Side-chain replacements in a minibinder against the Skermanella ATPase inhibitor subunit zeta

The site on this target, the ATPase inhibitor subunit zeta from Skermanella, poses a mixed chemical problem. Its largely helical surface places nonpolar side chains between a run of arginines and several carboxylates, so a binder must cover hydrophobic surface while accommodating both signs of charge. Every structure and binding outcome here is computed by a predictive model, and none is measured.

Target sequence: MYPSTERQNGIEAQFSLGQQLLFRAQVRRARRLAAWAAGKRRLTPSQASEYADVLVGLQMEPRGNRLIVDRVYLDLVRDGLDMPRALVEREAEHLLTLAEAEIGEAGAPAPRHALA

Starting binder, 76 residues: MMTRRQRIALATFLLRTLGIVFRLLARARRRGDREAERRARRLIAAVKRELIPLSRPLDDEDIRAARRRARRSRRR

Structure prediction before any mutation:
């Protein structure tokens, strides 16, 4: 028995919704992580806004989760802050968990996927 | 002026496009094709120039919705 076109379209729609929810959660996390780091770095509001955009752009790369942690860690160390990479990684994962819960509360969750 | 639904649809399209272009970049690097690599990098930059500013109003809308829900919960 071959699946109908309607069923195949439904599967594609569910995949697209999952990607939309994941993107929104990743953006929220990247912006919150940037704000967390901007506070420690004593960035101006304008600099903090630009920093958030940098992290959002890195999030969209293959291995974006790793890239944003590495960038934040490097920037903190360069600014003379004694911050273990593991703490940055834990904060990034904590913020993603919060963002996924907040954004996904209204709908059925889709499986998580790393970009690339 | 774009609606929220239109912004989400455009962001989804741009994300799919970005995934394709990253695969093209990876192929160009494996083949040593510097011209294809430069083209892919330009496309990635162009897609990001559209996607990053689009992400801000989407997130702002989600934050405002969350705040409205929190205010209702406290009033009850």
């Amino acid at each position: 028995m071959y699946p109908s076109t309607e069923r195949q379209n439904g599967i594609e729609a569910q995949f697209s919704l999952g990607q939309q929810l994941l993107f929104r959660a990743q953006v929220r996390r990247a912006r919150r992580l940037a704000a967390w780091a901007a506070g420690k770095r004593r960035l101006t509001p304008s600099q903090a806004s630009e920093y958030a955009d940098v992290l959002v752009g890195l999030q969209m790369e293959p291995r974006g989760n790793r890239l944003i942690v590495d960038r934040v860690y490097l920037d903190l160390v360069r600014d003379g802050l004694d911050m273990p990479r593991a703490l940055v990684e834990r904060e990034a994962e904590h913020l993603l968990t919060l963002a996924e819960a907040e954004i996904g509360e209204a709908g059925a969750p889709a499986p998580r996927h790393a970009l690339a | 002026m774009m609606t929220r639904r239109q912004r989400i649809a455009l962001a989804t399209f741009l994300l799919r496009t970005l995934g394709i272009v990253f695969r093209l970049l990876a192929r160009a690097r494996r083949r040593g094709d510097r011209e294809a690599e430069r083209r892919a990098r330009r496309l990635i930059a162009a897609v990001k120039r559209e996607l990053i500013p689009l992400s801000r109003p989407l997130d702002d809308e989600d934050i405002r919705a969350a705040r409205r829900r929190a205010r209702r919960s406290r009033r009850r």

The binder meets the target with two helices. Each step makes replacements in the incumbent, the best design so far, and is compared with it.

Predicted affinity after p.Leu51Met, in helix 2, stands below that of the incumbent, here the starting design. Methionine touches the same target residues as leucine, Phe23 and Met60, while binder Asp59 slips off target Val27. The contacts explain little, though a more flexible chain may cost more to hold in place.

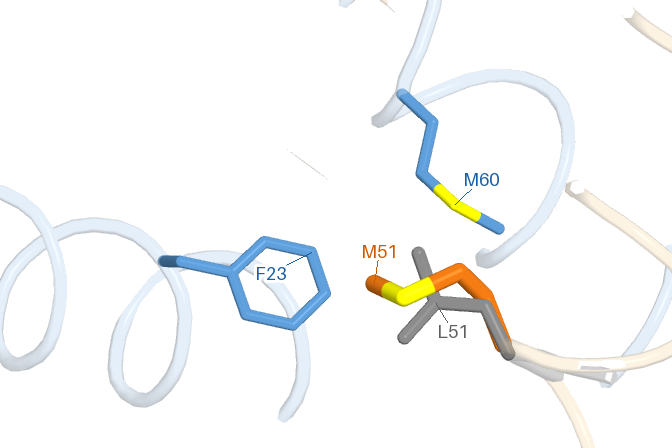
p.Leu51Met beside target Phe23 and Met60, with the old side chain gray, the new one orange and target residues blue. In every panel, a dashed line is a polar contact in that particular model; the discussion ignores those that don't recur across predictions.

With p.Asp59Gln, in helix 2, modelled affinity falls sharply. Aspartate lies against target Val27 and forms salt bridges with Arg28 and Arg31. Glutamine only rests against Arg28, which suggests that these arginines need a charged partner.

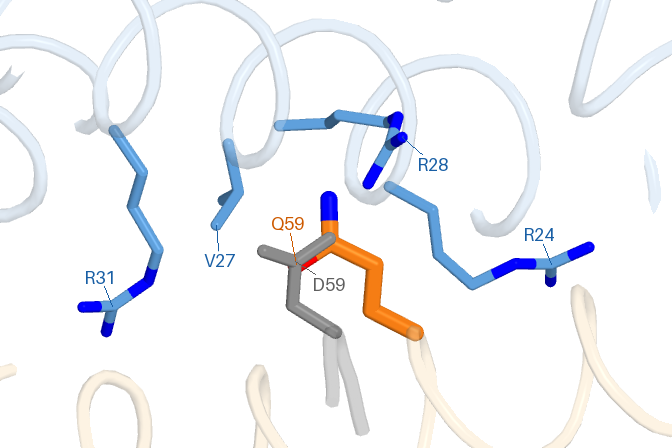
p.Asp59Gln with target Arg24, Val27, Arg28 and Arg31.

p.Arg56Gln, also in helix 2, is predicted to strongly disfavor complex formation. The arginine pairs with target Asp53 and hydrogen-bonds to Ser49, and the variant cannot be placed reliably. That ion pair probably outweighs any repulsion from nearby target Arg31.

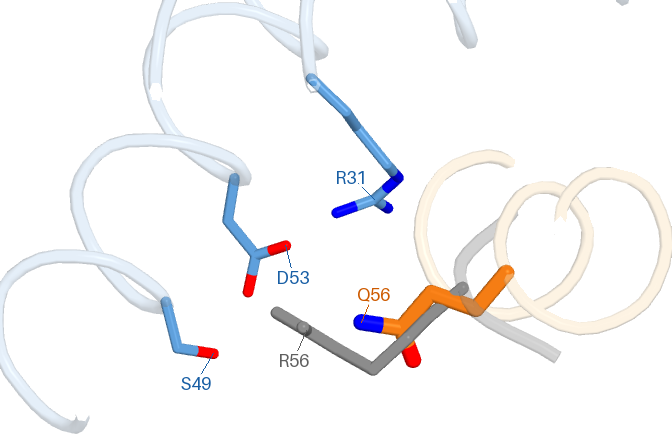
p.Arg56Gln with target Arg31, Ser49 and Asp53.

Placed together in the incumbent, p.Ile8Thr in helix 1 and p.Arg69Asn in helix 2 shift computed binding very unfavorably. Isoleucine sits against target Gln20, which the smaller, polar threonine only grazes. Asparagine exchanges a salt bridge with target Glu105 for a hydrogen bond to its backbone. Either change could be responsible.

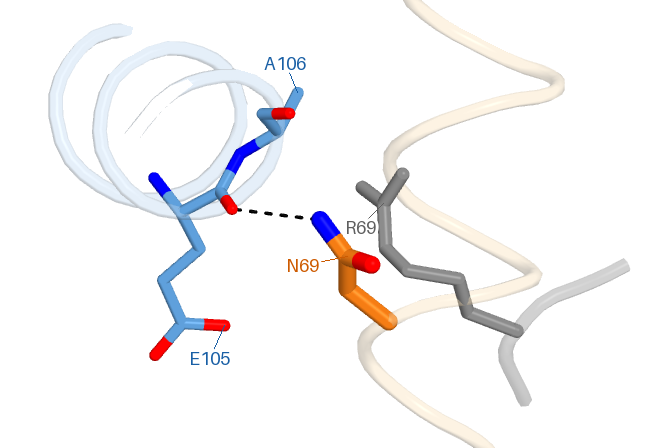
p.Arg69Asn near target Glu105 and Ala106, with the old binder laid onto the new pose.

Predicted affinity after p.Ile63Asp, in helix 2, stands above that of the incumbent. Isoleucine merely leans on target Arg28, whereas aspartate forms salt bridges with Arg28 and Arg32. Binder Asp59 also reaches Arg32, although binder Arg69 loses its ion pair with target Glu105. Added negative charge appears to suit this basic patch, and the variant becomes the incumbent.

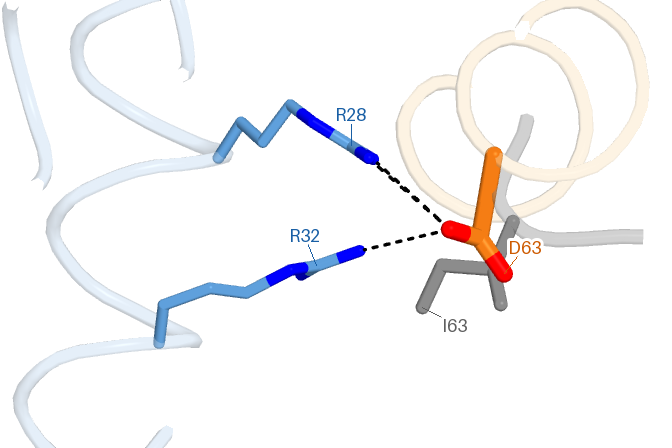
p.Ile63Asp with target Arg28 and Arg32.

With p.Arg4Lys in helix 1 and p.Ser55Asp in helix 2, expected affinity falls steeply. No dependable bound arrangement emerges. Lysine conserves the positive charge that lies near target Arg24, while aspartate brings a carboxylate to where serine touches target Val27 and hydrogen-bonds to Arg31. Burying that charge is a plausible cost, but the replacements are not separated.

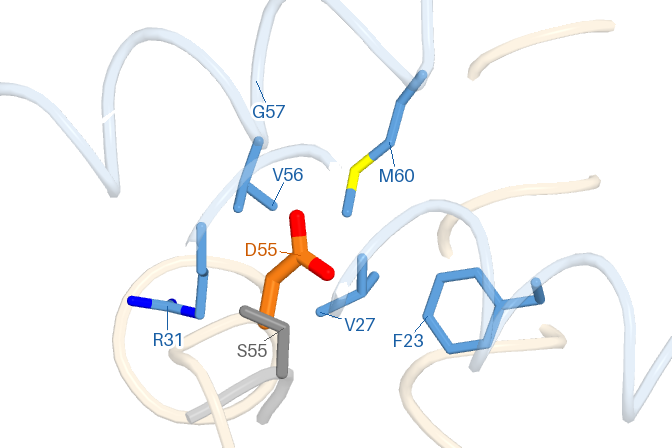
p.Ser55Asp laid onto the earlier design's pose, among target Phe23, Val27, Arg31 and Val56.

The pair p.Ile8Leu and p.Ile52Phe, one in each helix, is predicted to favor complex formation. Leucine keeps the contact with target Gln20. Phenylalanine extends the helix 2 contact from target Asp53 and Gly57 to Val56 and Met60, and binder Ile44 now meets target Pro62. The bridges to target Arg32 disappear. Closer nonpolar packing may account for the gain, though neither replacement can be credited alone. Both join Asp63 in the new incumbent.

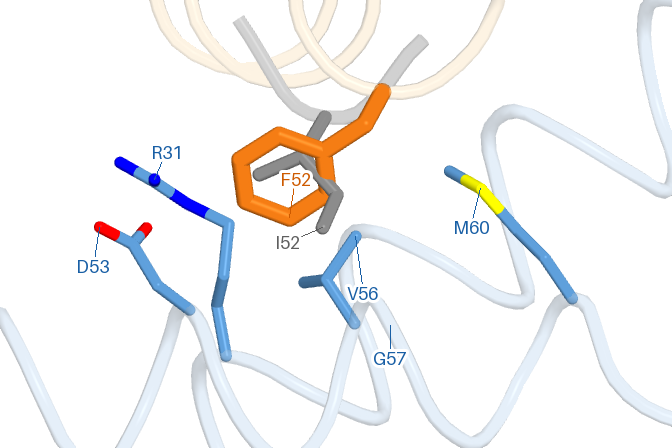
p.Ile52Phe with target Asp53, Val56, Gly57 and Met60.

In this incumbent, p.Leu15Ala in helix 1 with p.Arg41Leu in helix 2 shifts modelled binding far in the unfavorable direction. Position 41 has no lasting target contact in either form. Alanine still touches target Phe23, as leucine does, and also reaches Met60, but the binder moves and its Lys48 loses a hydrogen bond to the backbone of target Gly57. It may be tilting to fill the space leucine leaves.

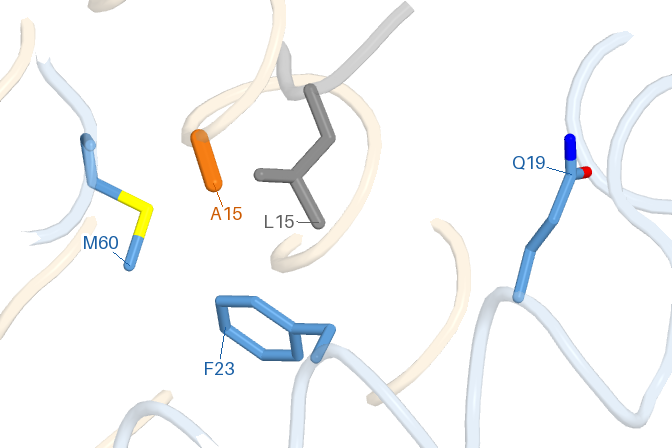
p.Leu15Ala with target Gln19, Phe23 and Met60.

Predicted affinity after p.Leu15Ala with p.Ala65Arg, in helix 2, stands far below that of the incumbent. Neither residue at 65 engages the target consistently. Ala15 touches target Met60 instead of Phe23, and binder Leu8 moves from target Gln20 to Arg24. Suspicion falls on the replacement shared with the previous step.

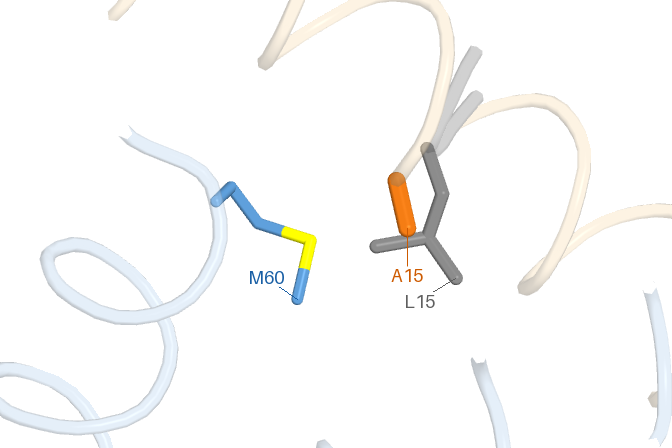
p.Leu15Ala near target Met60, with the old binder laid onto the new pose.

With p.Leu15Ala and p.Ser55Thr, computed affinity falls heavily. Threonine adds target Val56 to serine's contact with Val27, and Ala15 stays on target Phe23. As in both preceding steps, binder Thr12 leaves target Ser16 and binder Ile44 leaves target Pro62. Leucine's bulk seems to help seat the whole binder.

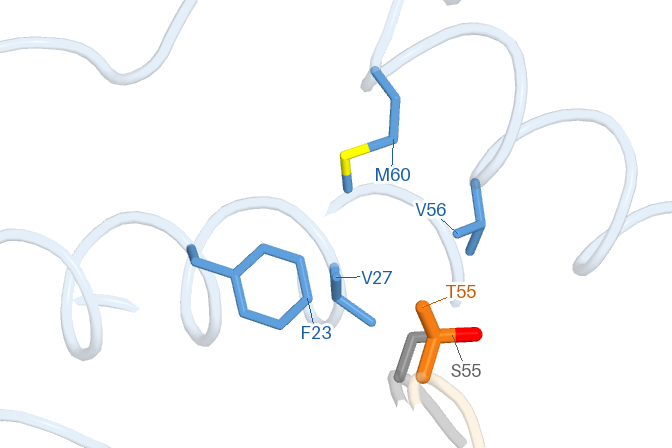
p.Ser55Thr with target Phe23, Val27, Val56 and Met60.

Together, p.Leu8Asp and p.Arg56Tyr are expected to strongly disfavor complex formation. The model cannot settle on a binding geometry. Aspartate replaces a nonpolar contact on target Gln20 with a charge, and tyrosine cannot form arginine's salt bridge to target Asp53. The latter echoes p.Arg56Gln, though position 8 may contribute too.

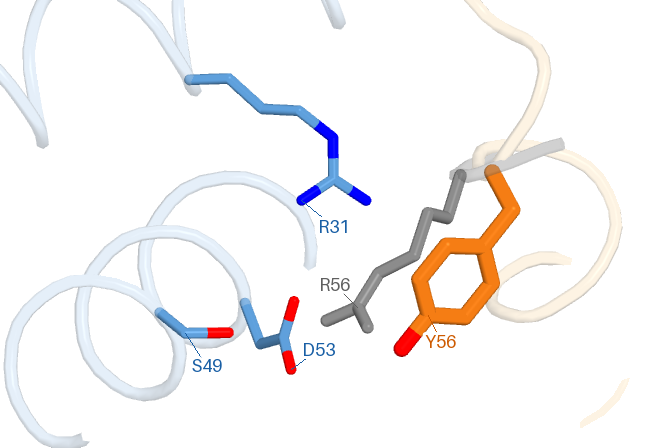
p.Arg56Tyr with target Arg31, Ser49 and Asp53.

p.Ser55Asn, placed alone in the incumbent, shifts predicted binding very unfavorably. Serine fits against target Val27, while the asparagine variant has no trustworthy docked position. As with aspartate, a larger polar group may be hard to accommodate among these nonpolar neighbors.

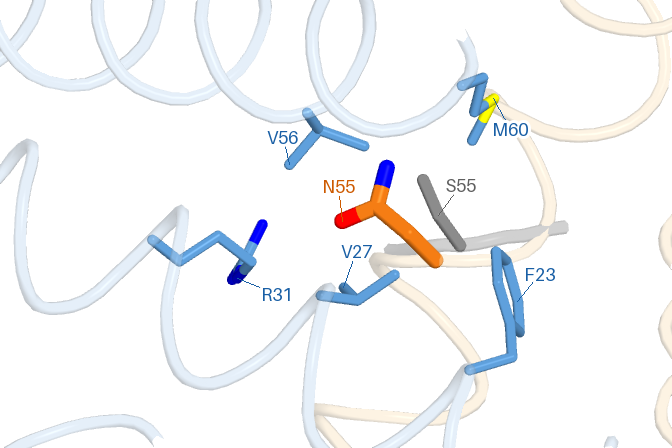
p.Ser55Asn laid onto the earlier design's pose, among target Phe23, Val27, Val56 and Met60.

Modelled affinity after p.Phe22His in helix 1 and p.Phe52Ile stands about level with that of the incumbent, which is retained. Histidine preserves phenylalanine's contacts with the target loop at Glu61 and Pro62 and adds a hydrogen bond to Glu61. Isoleucine gives up target Val56 and Met60. The effects may both be small, or they may cancel.

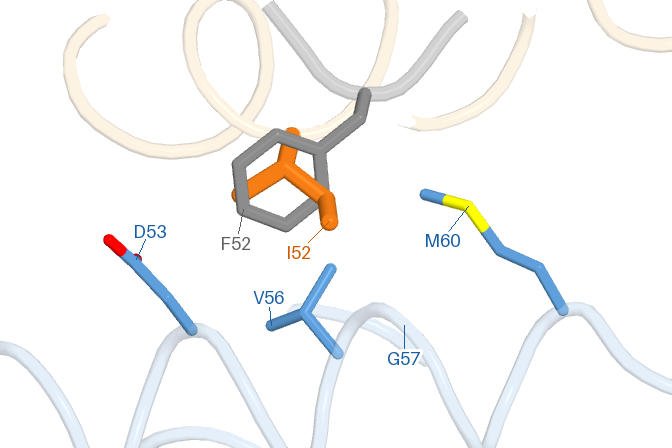
p.Phe52Ile with target Asp53, Val56, Gly57 and Met60.

With p.Arg16Thr, in helix 1, predicted affinity stays roughly where it was. Arginine only brushes target Glu12, Phe15 and Gln19, while threonine hydrogen-bonds to Gln19. A bond at this edge may be worth little more than one to water. The incumbent keeps Arg16.

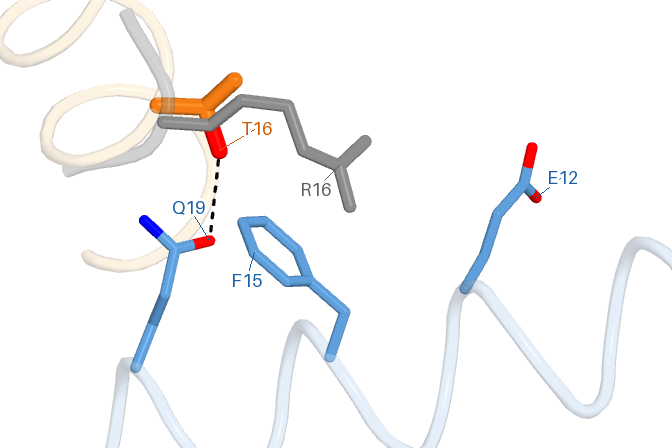
p.Arg16Thr with target Glu12, Phe15 and Gln19.

By itself, p.Ser55Thr is predicted to leave complex formation essentially unaffected, and it is not adopted. Threonine touches target Phe23 and Val56 as well as Val27, so there seems to be room for a methyl group. This points to p.Leu15Ala as the cause of the loss when the two are combined.

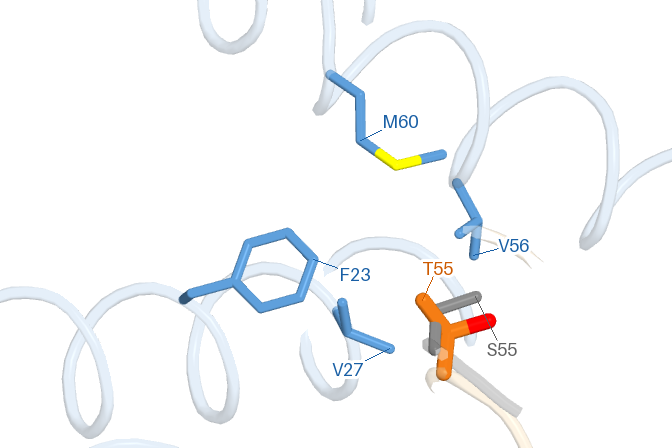
p.Ser55Thr with target Phe23, Val27, Val56 and Met60.

p.Phe52Ile, placed alone in the incumbent, leaves computed binding about where it was, and Phe52 stays. Isoleucine holds target Asp53 and Gly57 but loses Val56 and Met60, while binder Leu8 gains target Arg24 and binder Ala11 gains target Phe23. The ring appears dispensable, which hints that Leu8 matters in the earlier paired gain.

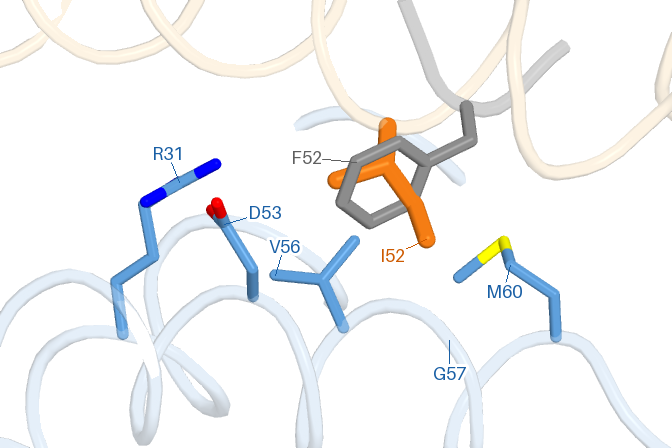
p.Phe52Ile with target Arg31, Asp53, Val56, Gly57 and Met60.

Predicted affinity after p.Asp62Ser, in helix 2, stands far below that of the incumbent. Aspartate pairs with target Arg24 and touches Ile103, and the serine variant yields no credible complex. A short, neutral side chain presumably cannot stand in for that salt bridge.

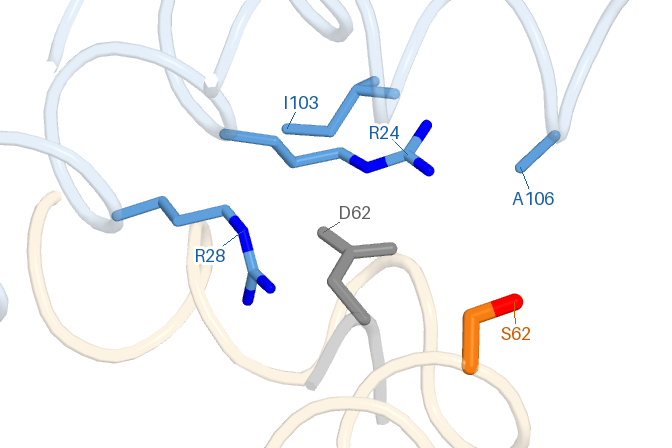
p.Asp62Ser laid onto the earlier design's pose, near target Arg24, Arg28, Ile103 and Ala106.

The best design overall carries p.Ile8Leu, p.Ile52Phe and p.Ile63Asp. It is predicted to bind better than the starting design, with a confidently modelled interface.

Final sequence: MMTRRQRLALATFLLRTLGIVFRLLARARRRGDREAERRARRLIAAVKRELFPLSRPLDDEDDRAARRRARRSRRR

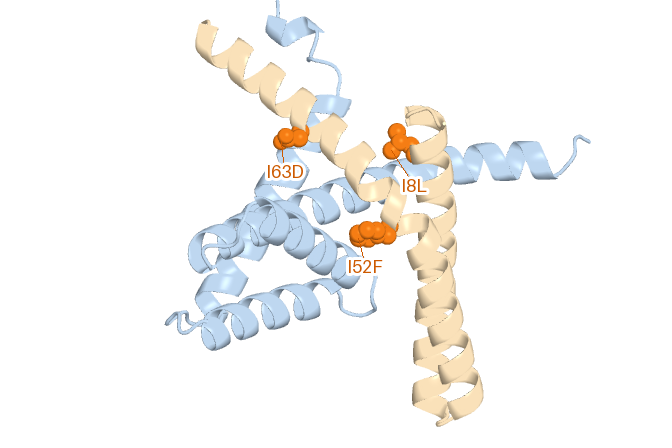
The final complex, with the target pale blue, the binder pale orange and side chains that differ from the start as orange spheres.

Against this target, the predictions favor carboxylates at binder positions 59, 62 and 63, facing target Arg24, Arg28 and Arg31, and an arginine at 56 to pair with target Asp53. They favor leucines at 15 and 51 over the target's Phe23 and Met60 patch, leucine at 8 against target Gln20, and either phenylalanine or isoleucine at 52. Position 55, beside target Val27, suits a small serine or threonine, while position 16 takes arginine or threonine about equally well. The predictions argue against neutralizing 56, 59 or 62, shrinking 15 to alanine, using methionine at 51, or crowding 55 with a larger polar group.